The target is a phage head-tail adapter protein from Hyphomicrobiales.

Target sequence: MRAGAKSLHPGRLTKVVTLERAATAPSGDTVWTADGTLRAGIEPVGAGERELAGHVEGTATHRILLNGRAAVTSRDRLVLGDRRFRILAAYDPDETGRWLVCLVEEASR

Starting nanobody, numbered sequentially along the chain: EVQLVESGGGVVQPGGSLRLSCVASRIPVRDHNMAWYRQTPGNQRDWLATIDIDGDPNYADSVKGRFTVSRDNAKNTVYLQMNSLRPEDTALYYCRDQNTDYWGQGTLVTVSS

A model of the two together, with the target as the first chain:
């Protein structure tokens, strides 16, 4: 399924997100370690994207388009200022390796 | 294949400055998110700075204000200017192309009296 009615374009990558990796501290707490920044486009999900994300645990709130082949997992998150986005699913929308689409859930403040 | 070659490391006194260079081949740095990392023995590589395709820099909190990442697209080179160096900045410094996930071999920086 194509994401929304609008094409994915580099000009929509107007944000910079930090990729953070999860680790477990000796205390048992999650420690987040920055592992670079990526140019990103961030849009709210539509009804079709919610249905796709409904096959994974979580409630998708946004899709985030990344330029590049960032290797991300569901244990990683994307961060924009105070906003935190848990990765629910990631896919290469045109199978070229130039793009990665992440379906994400924004954490409550 | 992508090659990244770092240079400019050396021994410097606390408070000193160094400029590291990363010359890329087989990729144009203007089209890739290029980053600097460092590593001390027994630890994971720490992200320090990224310069994105628009030329905008981003920094880890630990180096913000002391380090500056930049690039020269004509020379296909990324730089890391390191000022106000401290003994804890002693590490092996790596250039990374975040888009292809290639790494350079590293250049050693030692901050010691």
């Amino acid at each position: 399924m194509r994401a929304g009615a609008k094409s994915l374009h580099p000009g929509r990558l107007t944000k910079v997100v930090t990729l953070e990796r999860a680790a477990t501290a000796p205390s048992g707490d999650t420690v987040w370690t920055a592992d670079g920044t990526l140019r990103a486009g961030i849009e709210p999900v539509g009804a079709g994207e919610r249905e796709l994300a409904g096959h994974v645990e979580g409630t998708a709130t946004h899709r985030i388009l990344l330029n590049g082949r960032a290797a991300v997992t569901s244990r990683d998150r994307l961060v924009l200022g105070d906003r935190r986005f848990r990765i629910l699913a990631a896919y290469d929308p045109d199978e070229t390796g130039r793009w990665l689409v992440c379906l994400v859930e924004e954490a409550s403040r | 294949e992508v090659q990244l070659v770092e240079s400019g490391g050396g021994v410097v006194q606390p408070g000193g400055s160094l400029r590291l260079s990363c010359v890329a081949s087989r990729i144009p740095v203007r089209d890739h998110n290029m980053a600097w990392y460092r590593q001390t023995p027994g630890n994971q590589r720490d992200w320090l700075a990224t310069i994105d395709i628009d030329g905008d820099p981003n920094y880890a909190d630990s180096v913000k204000g002391r380090f500056t990442v930049s690039r020269d697209n004509a020379k296909n080179t990324v730089y890391l200017q390191m000022n106000s160096l401290r003994p804890e900045d002693t590490a092996l410094y790596y250039c990374r192309d975040q888009n292809t996930d290639y790494w350079g071999q590293g250049t050693l920086v030692t901050v010691s009296s």

All structures and binding effects described here come from computer modelling rather than measurement.

## Variant 1: T50R

The starting nanobody serves as the first reference. Its T50, in CDR2, only grazes target G36 and T37, and T50R puts a long, positive side chain there. The variant is a much poorer predicted binder. The model cannot place it with confidence, so any reason is an inference: arginine may be too bulky here, or may be repelled by nearby target R39.

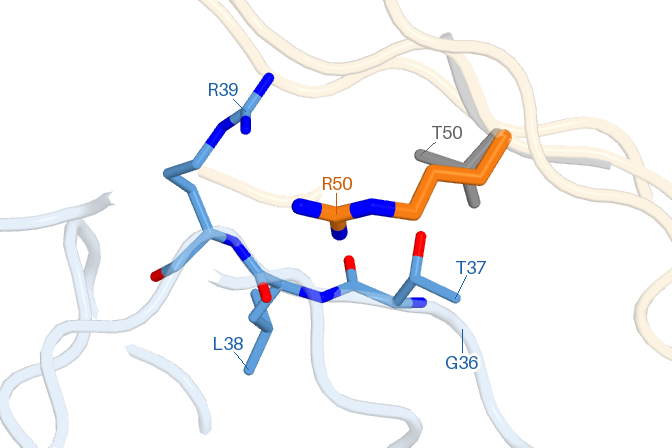
T50R is laid onto the reference pose, with the old side chain gray, the new one orange, and target G36, T37, L38 and R39 blue. Throughout, dashed lines are the polar contacts of just the one model drawn; the description keeps to bonds found in a majority of the models.

## Variant 2: D52R

Binder D52, also in CDR2, forms a salt bridge with target R39, and D52R reverses its charge. The modelled interaction gets far weaker, and no reliable pose emerges. A likely cause is that an attractive pair gives way to two arginines that repel each other.

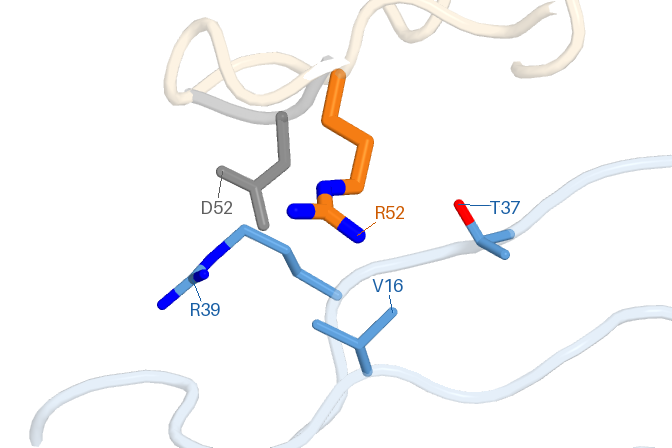
D52R is shown with target V16, T37 and R39.

## Variant 3: D52Q

D52Q replaces the same partner of target R39 with a neutral amide. Predicted binding falls sharply, and the placement is uncertain. Glutamine can form hydrogen bonds but not a salt bridge, which suggests that polarity alone is not enough at this position.

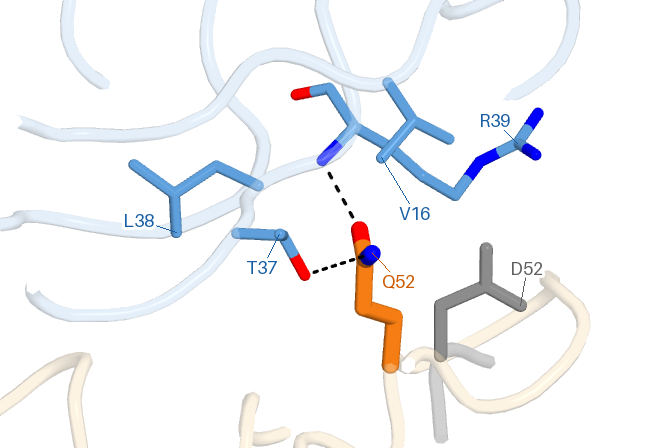
D52Q appears beside target V16, T37, L38 and R39.

## Variant 4: N58R

In CDR2, binder N58 rests against target T37. N58R exchanges its compact amide for a longer, charged group. This is a poorer predicted binder, with no dependable structure to inspect. Added positive charge near target R39 may be the problem, although size could also matter.

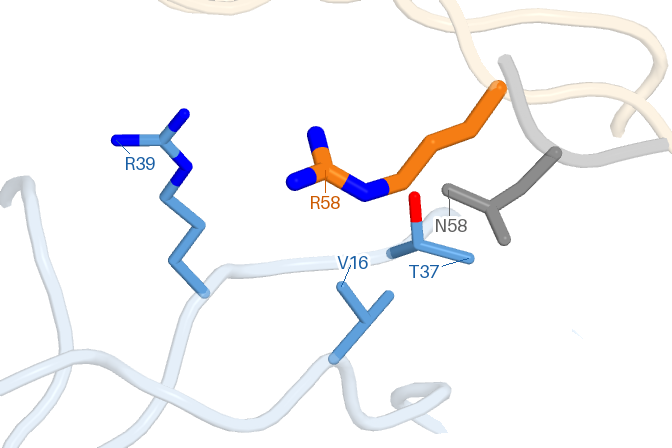
N58R is drawn with target V16, T37 and R39.

## Variant 5: Q98S

Binder Q98, in CDR3, hydrogen-bonds to the backbone of target T37. Q98S keeps a polar group but shortens the side chain. The result is a much weaker modelled interaction. The new contacts cannot be assigned, but serine is probably too short to reach the backbone that glutamine touches.

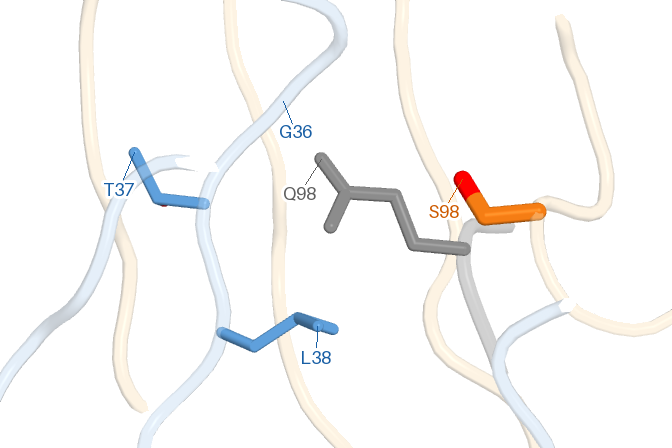
Q98S is shown near target G36, T37 and L38.

## Variant 6: D56E

Binder D56 is another CDR2 acid paired with target R39. D56E preserves the charge and adds one methylene group. The variant is a poorer predicted binder, so the starting sequence remains the reference. Its pose is unresolved, but since the charge is unchanged, the reach or flexibility of the side chain may be responsible.

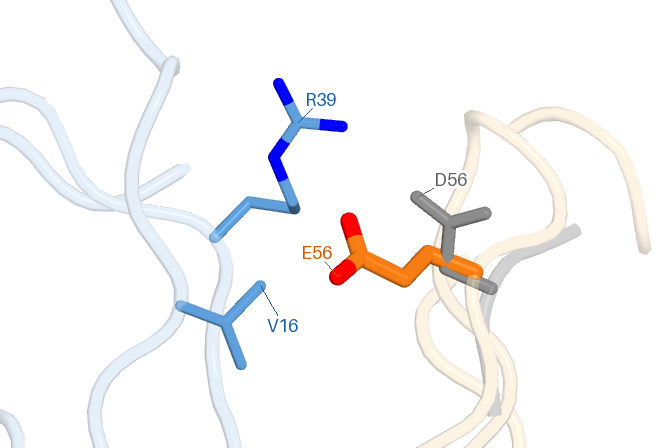
D56E is pictured with target V16 and R39.

## Variant 7: D52E

D52E lengthens the acid at binder position 52, where aspartate makes a salt bridge with target R39. The modelled interaction gets stronger, and this variant becomes the reference.

E52 lies against target L38 and R39 and hydrogen-bonds to target N67 and the R39 backbone. Binder N33 now meets target L38, and the backbone of binder I53 bonds to N67. Meanwhile, the salt bridges from binder positions 52, 54 and 56 to R39 disappear, as does the packing of D54 against it. The extra reach seems to seat the loop differently, with new packing and hydrogen bonds outweighing the lost ion pairs.

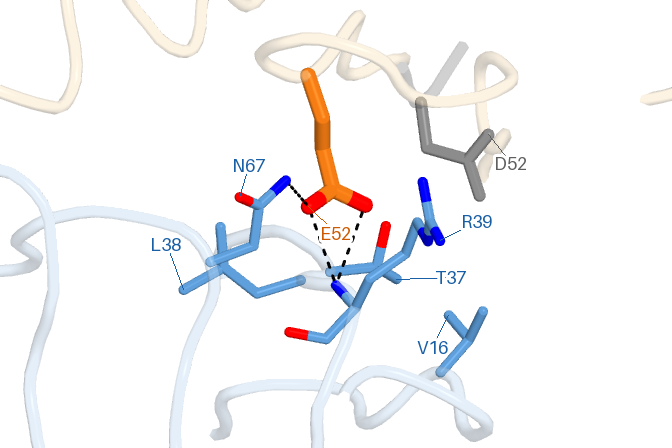
D52E is shown among target V16, T37, L38, R39 and N67.

## Variant 8: I53Y

Binder I53, in CDR2, leans on target R98 while its backbone hydrogen-bonds to target N67. I53Y introduces a large aromatic ring. This makes a much poorer predicted binder, for which the model finds no convincing arrangement. The ring may not fit where isoleucine does, pushing the loop away from N67.

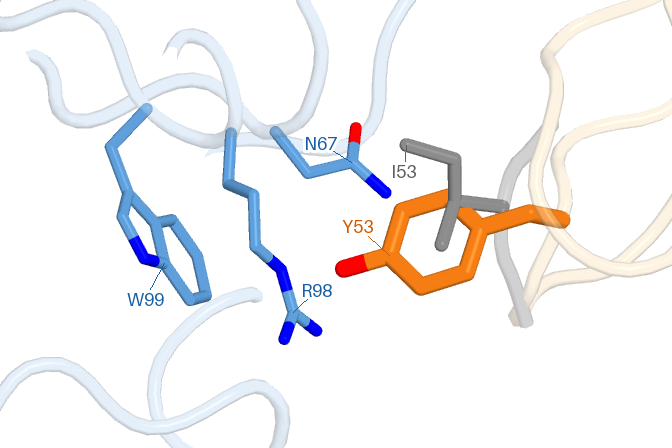
I53Y is drawn beside target N67, R98 and W99.

## Variant 9: T50R and N58V

T50R replaces the binder threonine that brushes target G36 and T37, while N58V removes an amide that now both touches and hydrogen-bonds to T37. Together they greatly weaken the modelled interaction and leave the pose in doubt. T50R is damaging by itself in the starting design and could explain the loss, so little can be concluded about valine at 58.

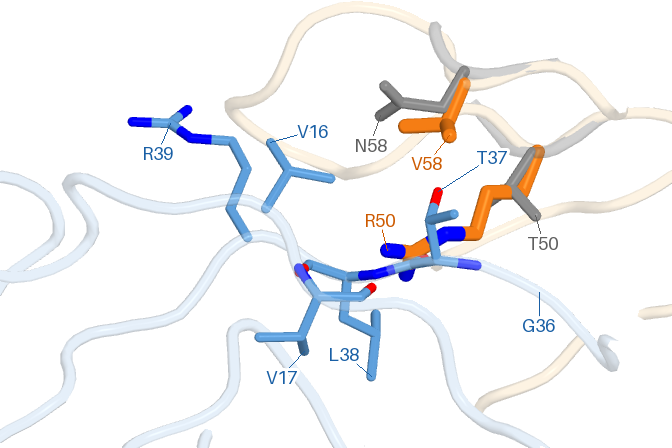
T50R and N58V are overlaid on the reference pose, with target V16, V17 and G36 through R39.

## Variant 10: D56Y and T100E

Neither binder D56 in CDR2 nor T100 in CDR3 keeps a steady contact with the target in the reference. D56Y supplies an aromatic ring, and T100E an acid. The pair gives a better predicted binder, and both substitutions pass into the new reference.

Y56 lies against target R39, as aromatic rings often do with arginine, and E100 forms a salt bridge with target R69. Binder E52 and D54 both gain salt bridges to R39, and binder N33 bonds to the R69 backbone, though binder I53 loses its bond to target N67. Two idle positions now engage arginines, but this comparison cannot divide the credit between them.

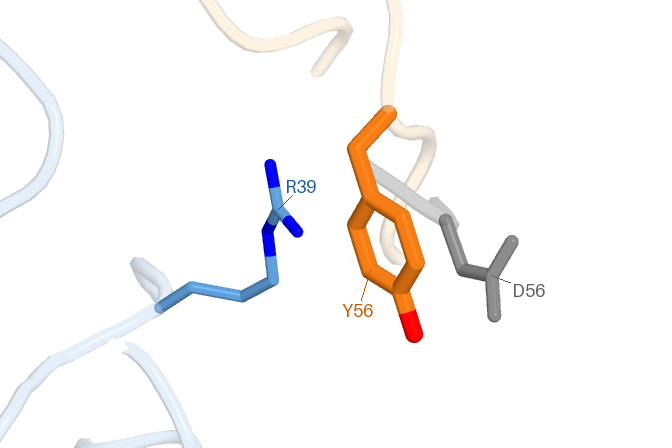
D56Y is shown with target R39.

## Variant 11: D54A

Binder D54, in CDR2, has a salt bridge to target R39 and a hydrogen bond to target N67. D54A trims it to a methyl group. The modelled interaction becomes much weaker. No trustworthy pose is available, but alanine's side chain can make neither bond, which plausibly accounts for the drop.

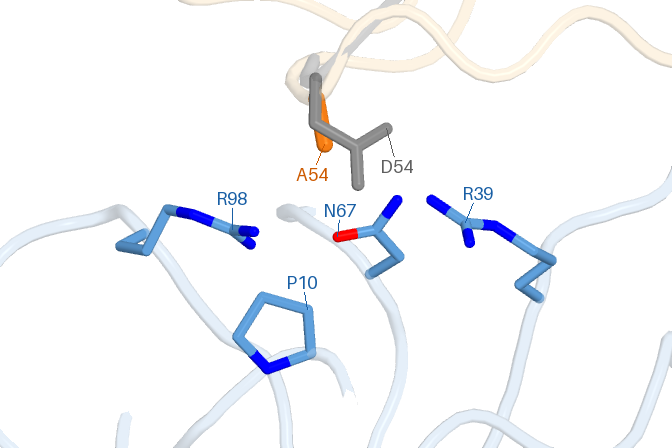
D54A is placed on the reference pose near target P10, R39, N67 and R98.

## Variant 12: E52F

Binder E52 contacts target L38 and R39, pairs with the charge of R39, and hydrogen-bonds to its backbone and to target N67. E52F substitutes a nonpolar ring. The variant is a far poorer predicted binder and cannot be positioned reliably. Phenylalanine offers packing surface but none of the polar bonds, so the carboxylate again appears to matter.

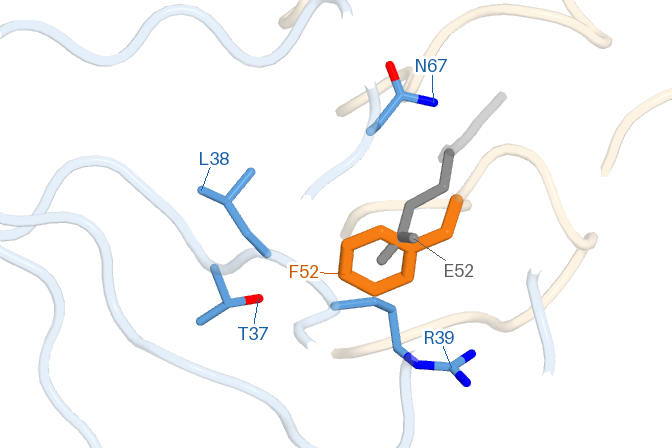
E52F appears with target T37, L38, R39 and N67.

## Variant 13: N33L

In CDR1, binder N33 touches target L38 and hydrogen-bonds to the backbones of target N67 and R69. N33L swaps its amide for a hydrophobic group of similar size. The modelled interaction gets much stronger, making this variant the reference.

L33 nestles against target L38, G68 and A70. Nearby, the backbone of binder R30 hydrogen-bonds to target R98, and binder D31 forms a salt bridge with that arginine. Binder I53 gains a backbone-to-backbone bond with target N67, while the side chains of binder E52 and D54 give up their bonds to it. Leucine probably suits this small nonpolar patch because it is cheaper to bury than an amide, and it may help the neighbouring loops settle.

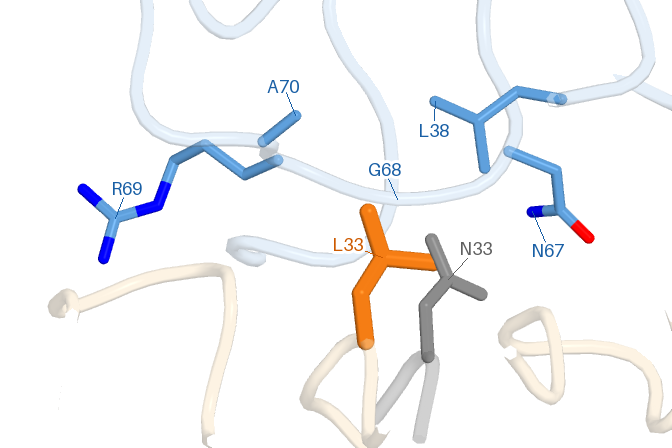
N33L is shown against target L38, N67, G68, R69 and A70.

## Variant 14: D54G

Binder D54 now touches target P10 and N67, keeps its salt bridge to target R39, and bonds to N67 through its backbone. D54G removes the side chain altogether. A much poorer predicted binder results, without a well-defined pose. Glycine could in principle keep the backbone bond, so the loss points to the missing side chain or a looser loop.

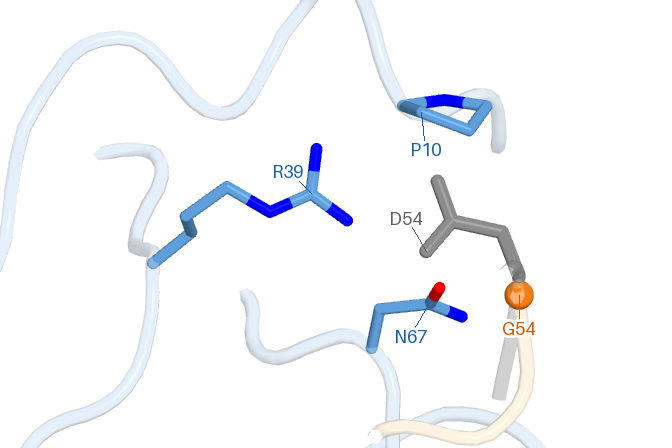
D54G is superimposed on the reference pose beside target P10, R39 and N67.

## Variant 15: N99Q

Binder N99, in CDR3, sits against target R69, and N99Q extends its amide by one carbon. Predicted binding is essentially unchanged, and the reference keeps N99. Q99 preserves the packing and adds a hydrogen bond to the R69 backbone. That bond brings no evident benefit, perhaps because ordering a longer side chain offsets it.

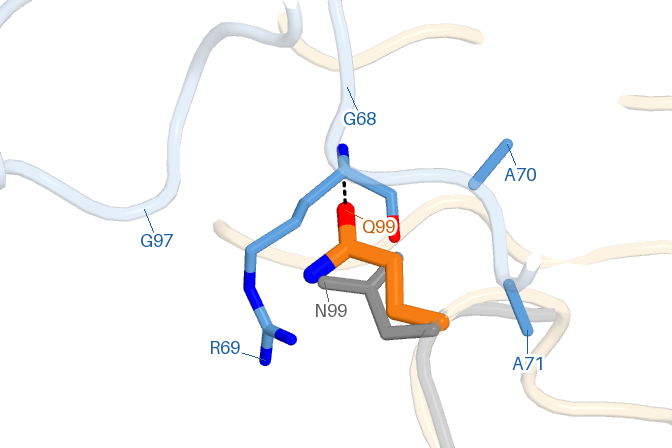
N99Q is drawn with target G68, R69, A70, A71 and G97.

## Variant 16: Y56D

Y56D takes away the binder ring that rests on target R39 and restores the original aspartate, leaving E100 in place. The modelled interaction weakens greatly, and the pose becomes uncertain. This reversal isolates position 56 and shows that tyrosine matters in the current reference. With binder E52 and D54 already pairing with R39, a ring is probably more useful than a third acid.

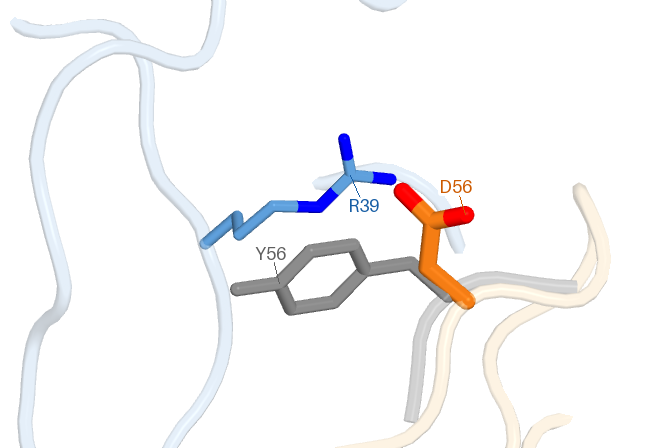
Y56D is laid onto the reference pose next to target R39.

## Variant 17: D31E

Binder D31, in CDR1, forms a salt bridge with target R98, and D31E lengthens this acid. The variant is about as good a predicted binder as the reference, so D31 stays. E31 retains the salt bridge, although the backbone bond from binder R30 to R98 is lost. The site seems to accept either length of acid.

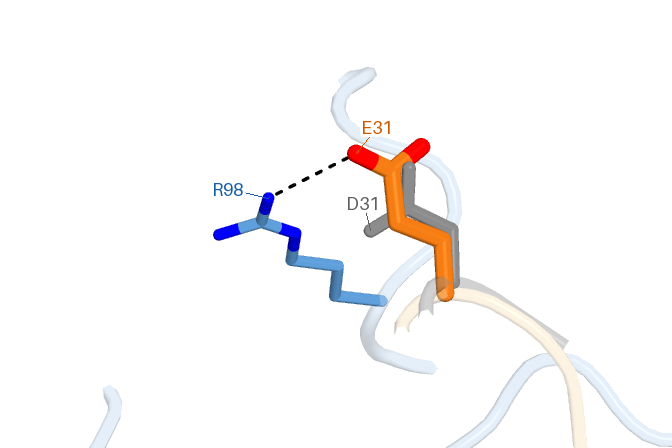
D31E is shown with target R98.

## Variant 18: E52Q and E100Q

Binder E52 touches target L38 and holds target R39 through packing, a salt bridge and a bond to its backbone, while binder E100 pairs with target R69. E52Q and E100Q neutralize both acids with little change in shape. The modelled interaction is far weaker, and no clear pose remains. Lost charge is the likely cause. Glutamine at 52 also fares badly in the starting design, so this does not establish a separate need for E100.

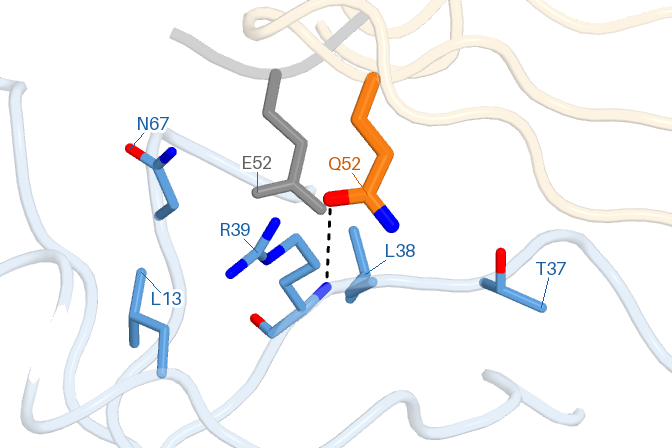
E52Q is pictured among target L13, T37, L38, R39 and N67.

## Variant 19: D54V

D54V puts a branched, nonpolar side chain in place of the binder acid that contacts target P10, R39 and N67. This variant is a much poorer predicted binder and is not kept. Its contacts cannot be read with confidence, but valine, alanine and glycine all lack the carboxylate, making its loss the simplest shared explanation.

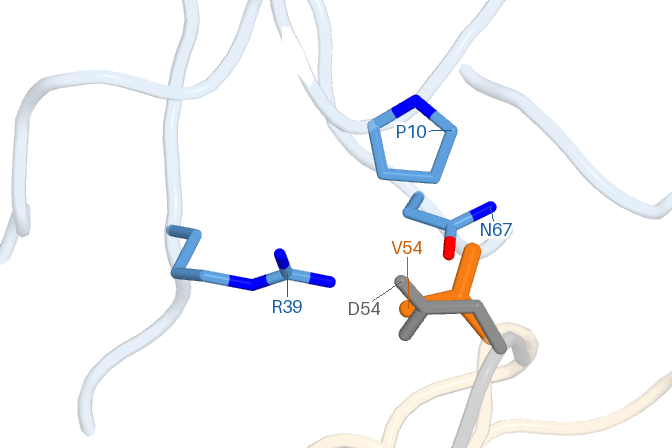
D54V is overlaid on the reference pose with target P10, R39 and N67.

## The final design and what the target favors

The best design is variant 13, which carries N33L, D52E, D56Y and T100E. It is a far better predicted binder than the starting nanobody, and its interface is modelled with confidence.

Final sequence: EVQLVESGGGVVQPGGSLRLSCVASRIPVRDHLMAWYRQTPGNQRDWLATIEIDGYPNYADSVKGRFTVSRDNAKNTVYLQMNSLRPEDTALYYCRDQNEDYWGQGTLVTVSS

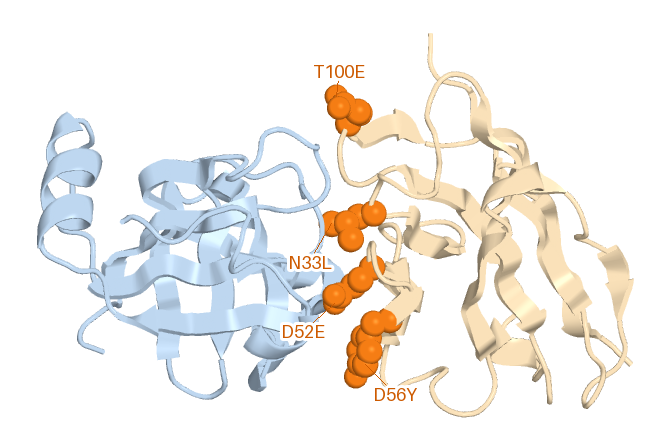
The whole final complex is shown with the target pale blue, the binder pale orange, and the side chains changed from the start as orange spheres.

The predictions favor a binder that surrounds target R39 with two acids and a ring: glutamate at 52, aspartate at 54 and tyrosine at 56. They also favor leucine at binder position 33, covering the patch formed by target L38, G68 and A70. Further acids meet other target arginines. Either aspartate or glutamate at binder position 31 pairs with R98, and glutamate at 100 pairs with R69, though its own contribution is never isolated. Binder position 99 accepts either asparagine or glutamine.

Several original binder residues complete the modelled interface. Isoleucine is preferred to tyrosine at 53, and glutamine to serine at 98, although that comparison comes from the starting design, and Q98 ends up bonding backbone to backbone with target A71. Framework residues Y37 and W47, along with R96 in CDR3, engage the target stretch from D35 to T37 and are never varied.

The predictions argue against arginine at binder positions 50, 52 and 58, against removing the charge at 52 or 54, and against an acid in place of the ring at 56. Around target R39, they favor negative charge at the right position and reach, supported by close aromatic and hydrophobic packing.